# Shaping a minibinder against a gammaproteobacterial N-acetyltransferase domain protein

The starting design was a 71-residue minibinder that laid two helices and their connecting loop against an N-acetyltransferase domain-containing protein from Gammaproteobacteria.

Starting design: GNGREMTEKELEEFYRNGAQAFINAGFEYSEEEEEDFFAYLFKVAKKQSPKMVYDKEKDRKLFKKILKELQ

Target sequence: MANTVQHDANNHCYRVALEGEYQAVVKYQQQGTVLHITSTRVPDELQGKGYGKVMMESVLPEIERAGLTIVPVCSYVAHYLERHPEWQHLRHRP

The two are predicted to dock like this:
């Protein structure tokens, strides 16, 4: 089963359920259909375990399904897109 | 003109922001992942500020020092 993803639009973030009650958070600022992804956070208790990939593979499909594109202000996300060309089409093109 | 070059202080902050993003995203801890992410940041810095003089080993040491401070 995939991790549960909540699009918490009122707080400008996506939340990904991880272990127990822990969740990863991807924060953004939205301009039209473009999400400027400003930060990502896996809880301190779960850092170093590779949950960054779980977070990205959970959130990027939801962004795609919503017809949105991204500007990866967060360097982790920019790096992730470079290493994962299957998601490069989500990068906003001016 | 290629837009504004970073200062040395801004370059350090660039690496600090990158290191914080690496920590916050929950990368699996390994020398390989740290070096891959550093190499990415170094490439981005050179693209943004191509006129600066770079010392890759100095910058790598700075990045790893910052990672240690943030953990």
């Amino acid at each position: 089963m995939a991790n549960t993803v909540q699009h918490d639009a009122n707080n400008h973030c996506y939340r990904v359920a991880l272990e127990g009650e822990y969740q990863a958070v991807v924060k953004y600022q939205q301009q039209g259909t473009v999400l400027h992804i400003t930060s990502t956070r896996v809880p301190d208790e779960l850092q170093g375990k590779g949950y960054g990939k779980v977070m990205m593979e959970s959130v990027l499909p939801e962004i795609e399904r919503a017809g949105l594109t991204i500007v990866p202000v967060c360097s982790y996300v920019a790096h992730y897109l470079e290493r994962h060309p299957e998601w490069q089409h989500l990068r906003h093109r001016p | 003109g290629n837009g504004r070059e970073m200062t040395e202080k801004e370059l350090e902050e660039f690496y600090r922001n990158g290191a914080q993003a690496f920590i916050n995203a929950g990368f699996e801890y390994s020398e390989e992942e740290e070096e891959d992410f550093f190499a990415y940041l170094f490439k981005v810095a050179k693209k943004q500020s191509p006129k600066m003089v770079y010392d890759k080993e100095k910058d790598r040491k700075l990045f790893k020092k910052i990672l240690k401070e943030l953990q």

The end of binder helix 1 and the following loop hydrogen bonded, largely through their backbone, to target V42 and the glycine-rich stretch from Q47 to G52. Binder helix 2 lay along the target helix spanning S75 to R83, packing with F37 and Y40 and forming salt bridges through E33, D36 and K43.

All structures and effects described here came from computation, and none was measured experimentally. Each candidate was compared with the parent sequence, meaning the best design up to that point.

## Helix 2 and the turn out of helix 1

The first candidate was Y40Q, at a helix 2 tyrosine that rested on target A78, H79 and E82. The predicted effect was strongly negative, and the binder could not be placed reliably. A flexible amide was probably a poor substitute for a broad ring lying across that helix.

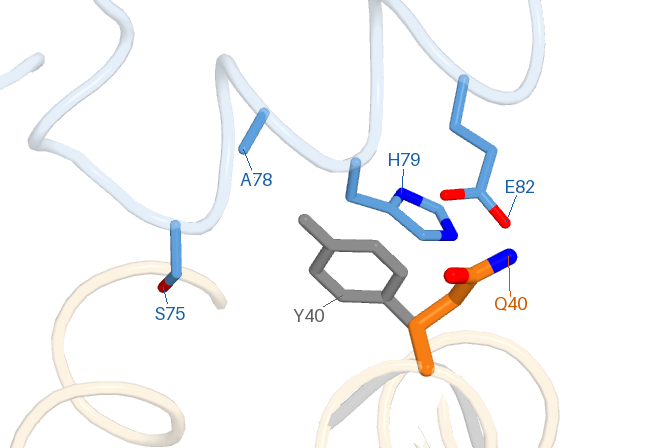
Y40Q overlaid on the parent's pose, with the old side chain gray, the new one orange, and target S75, A78, H79 and E82 blue. Here and below, any dashes link polar atoms that lie close in one sampled model; the text counts only contacts that most of the models share.

A25H changed a helix 1 alanine that packed against target Y76 and shared a backbone hydrogen bond with G52. It came out far behind in the prediction. No dependable pose emerged, which suggested that a spot suited to a methyl group had no room for an imidazole ring.

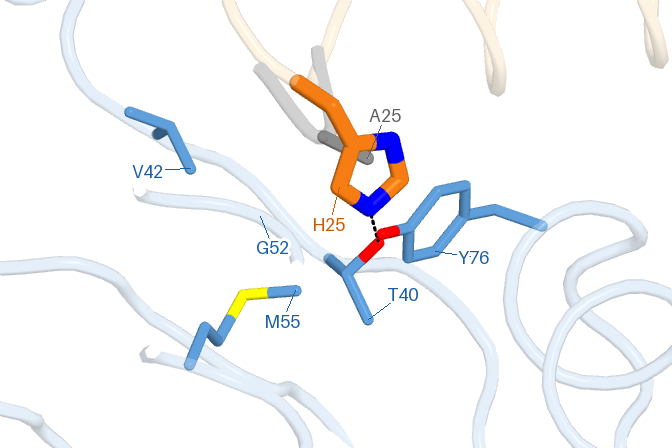
A25H with target T40, V42, G52, M55 and Y76.

Y40A put a methyl group in place of the tyrosine side chain on target A78, H79 and E82. This candidate fell far behind in the prediction, with its placement uncertain. Alanine favors helices, so the likelier problem was the missing packing surface.

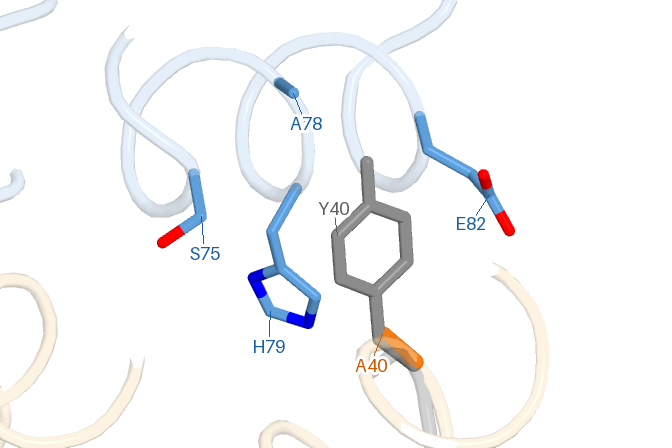
Y40A overlaid on the parent's pose, beside target S75, A78, H79 and E82.

In the binder's loop, G26I replaced a glycine whose backbone hydrogen bonded to those of target G50 and Y51. The predicted effect was large and negative, and there was no trustworthy pose to inspect. Glycine permits tight turns and close backbone approach, either of which a beta-branched isoleucine could have obstructed.

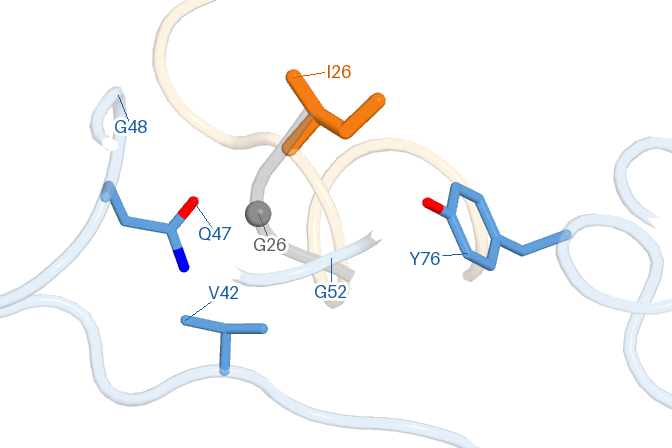
G26I with target V42, Q47, G48, G52 and Y76.

Y40H exchanged the tyrosine on target A78, H79 and E82 for histidine. It came out behind in the prediction. The new ring still packed against A78 and H79, but met E82 through a hydrogen bond instead. A smaller, more polar ring apparently supplied only part of the packing this patch favored.

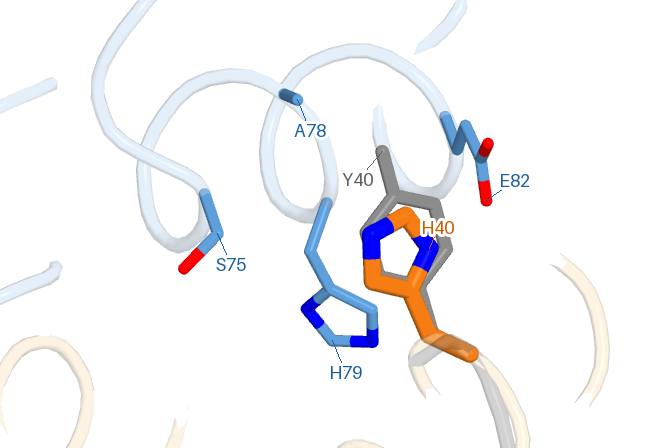
Y40H with target S75, A78, H79 and E82.

G26N placed asparagine at the glycine that bonded to the backbone of target G50 and Y51. The predicted effect was negative. N26 only grazed target Y76, binder I23 lost its hydrogen bond to Q47, and binder F27 lost both its bond to G48 and its packing on Y76. Binder F27 and E28 settled against target Q47 and G48 instead, suggesting that the side chain had pushed the loop out of position.

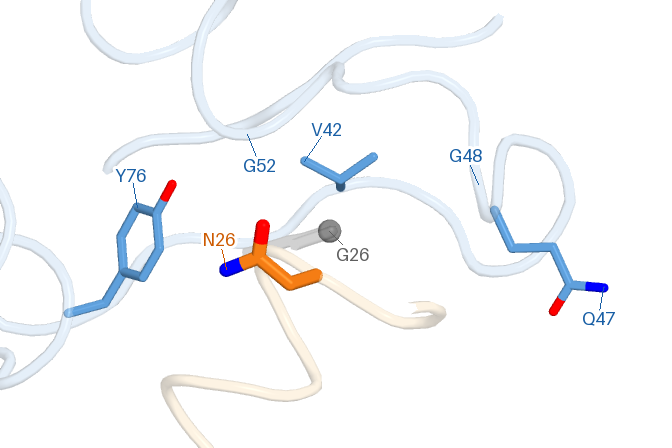
G26N with target V42, Q47, G48, G52 and Y76.

## Both binder helices along target C74 to R83

A21Q altered a helix 1 alanine in faint contact with target C74, S75 and Y76. The prediction put it behind the parent sequence, still the starting design. Glutamine packed against C74, but binder G26 lost its backbone bond to target Y51. The longer side chain may have been awkward to fit so near the target.

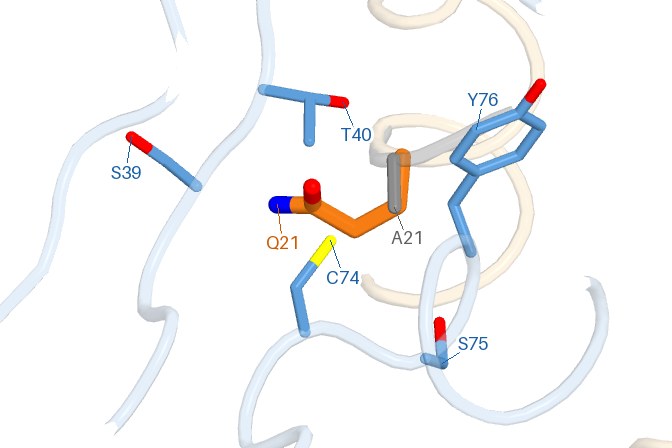
A21Q with target S39, T40, C74, S75 and Y76.

Y40F took the hydroxyl off the ring lying on target A78, H79 and E82. It came out ahead in the prediction and became the parent sequence. Phenylalanine kept the same packing partners, so a less polar ring of similar size may have suited the patch. The other changes did not explain the gain: binder G26 lost its bonds to target G50 and Y51, and binder K43 came close to the similarly charged target R83.

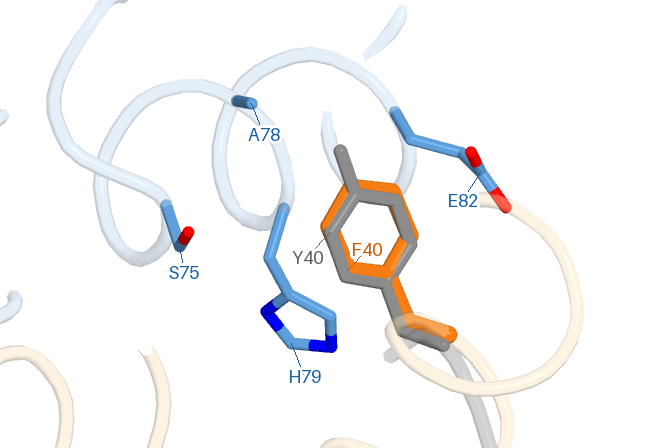
Y40F with target S75, A78, H79 and E82.

D36S replaced a helix 2 aspartate that hydrogen bonded to target H79 and formed a salt bridge with R83. The predicted effect was about neutral, and D36 was retained. Serine hydrogen bonded to both residues, and binder K43 was no longer close to R83, which together may have offset the lost salt bridge.

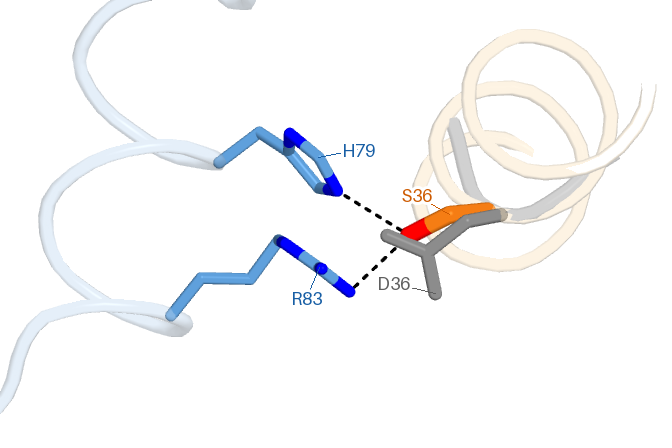
D36S with target H79 and R83.

On helix 1, G18H changed a glycine that just brushed target S75. The candidate landed far behind in the prediction. Histidine packed against S75 and hydrogen bonded to it, while binder F37 lost its packing on target Y76. The added bulk may have propped the binder away from a more valuable contact.

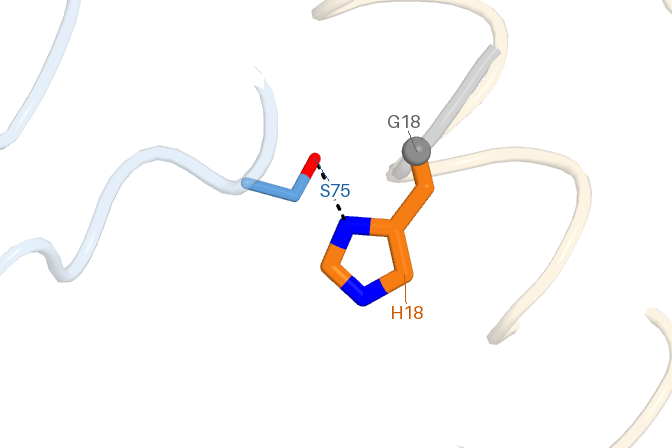
G18H with target S75.

A21D introduced aspartate where alanine lightly touched target C74, S75 and Y76. The predicted effect was positive, and the mutation joined Y40F in the parent sequence. D21 packed against C74 and S75 and hydrogen bonded to the S75 backbone. Because S75 lay at the start of a helix, where backbone NH groups often lack partners, the short carboxylate plausibly served as a cap.

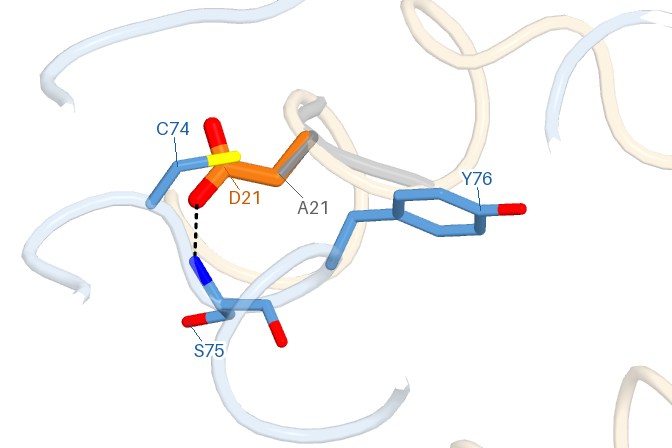
A21D with target C74, S75 and Y76.

D21G then swapped that aspartate, with its contacts to target C74 and S75, for glycine. This had a strongly negative predicted effect. Glycine made only glancing contact with target Y76, although binder Y29 gained packing on Q47 and binder K43 moved clear of R83. Losing the cap probably hurt, and glycine may also have loosened helix 1.

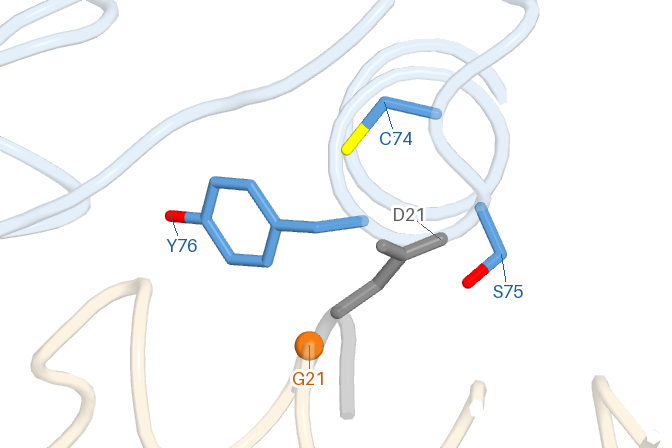
D21G with target C74, S75 and Y76.

## In and around the binder loop

G26L put leucine at the loop glycine, which in this parent sequence only skimmed target V42 and the stretch from Q47 to G52. It came out far behind in the prediction. Leucine kept just a faint contact with Q47. As with isoleucine and asparagine, the turn seemed to need glycine's small size or backbone freedom.

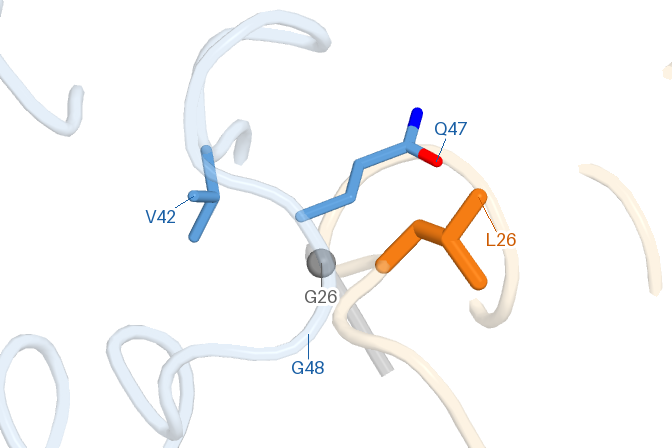
G26L with target V42, Q47 and G48.

N24R changed a helix 1 asparagine that hydrogen bonded to target R41 and, backbone to backbone, to V42. Its predicted effect was negative. The V42 bond survived but the R41 bond did not, and binder D21 traded packing on target S75 for another hydrogen bond to it. Placing a positive charge near R41 was a likely cause of the setback.

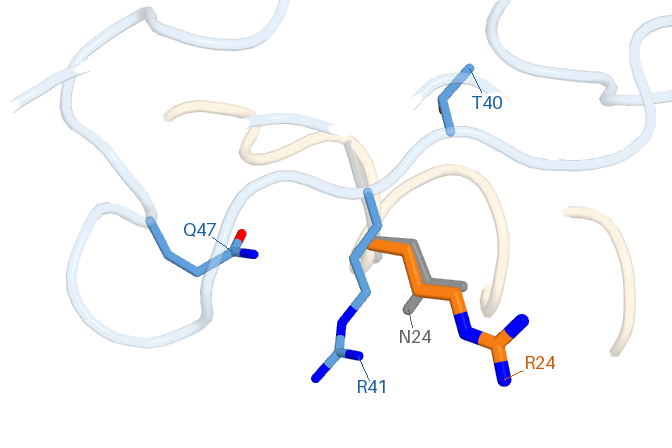
N24R with target T40, R41 and Q47.

E28W replaced a loop glutamate lying against target G48, K49 and G50. The prediction placed it behind the parent sequence. Tryptophan scarcely reached G48, though binder D21 gained a hydrogen bond to target S75. This stretch probably offered no pocket for an indole, and an acidic residue may have better suited the neighborhood of K49.

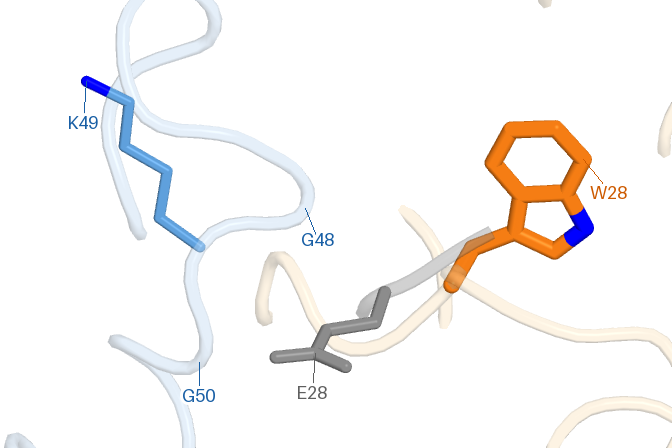
E28W with target G48, K49 and G50.

F27A changed a loop phenylalanine whose only contact in this parent sequence was a backbone hydrogen bond with target G48. It came out ahead in the prediction and was kept. Alanine preserved that bond and packed against target Y76, while binder G26 regained its backbone bonds to G50 and Y51. Binder D21 also exchanged packing on target S75 for a further hydrogen bond. The smaller side chain seemingly let the loop seat more closely.

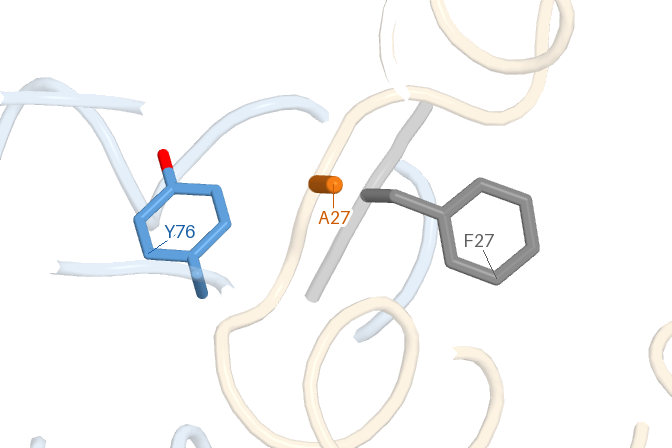
F27A with target Y76.

## The whole interface

The best design combined A21D+F27A+Y40F. It came out far ahead of the start in the prediction, with a confidently modelled interface.

Final sequence: GNGREMTEKELEEFYRNGAQDFINAGAEYSEEEEEDFFAFLFKVAKKQSPKMVYDKEKDRKLFKKILKELQ

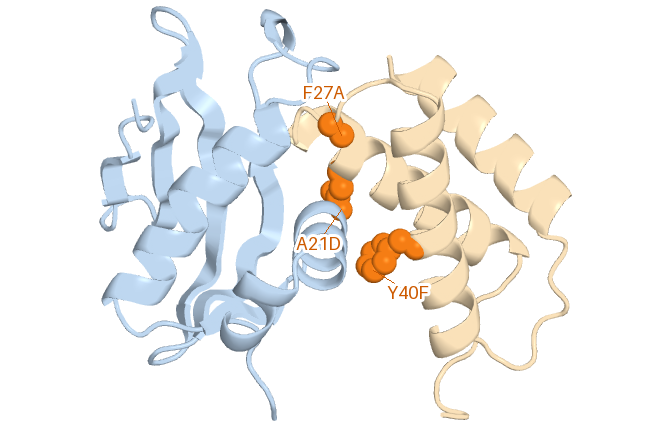
The final complex, with the target pale blue, the binder pale orange, and the side chains of A21D+F27A+Y40F as orange spheres.

Against the target's glycine-rich stretch, the predictions favored a compact turn, with binder I23, A25, G26, A27 and Y29 hydrogen bonding through their backbones. Small residues did best at its center: alanine at 25, glycine at 26 and alanine at 27. On either side, glutamate was preferred to tryptophan at 28 and asparagine to arginine at 24, although N24 kept only its backbone bond to target V42 in the final model.

Along the target helix, the predictions favored a short hydrogen bond acceptor, aspartate, at binder position 21 and an aromatic ring at 40, where phenylalanine led tyrosine and histidine trailed both. Binder F37 added packing and K43 a salt bridge to target E82, though neither was varied. Position 36 accepted aspartate or serine about equally. The changes to avoid were added bulk at 18, 25 or 26, glutamine or glycine at 21, a positive charge beside target R41, and loss of the ring at 40.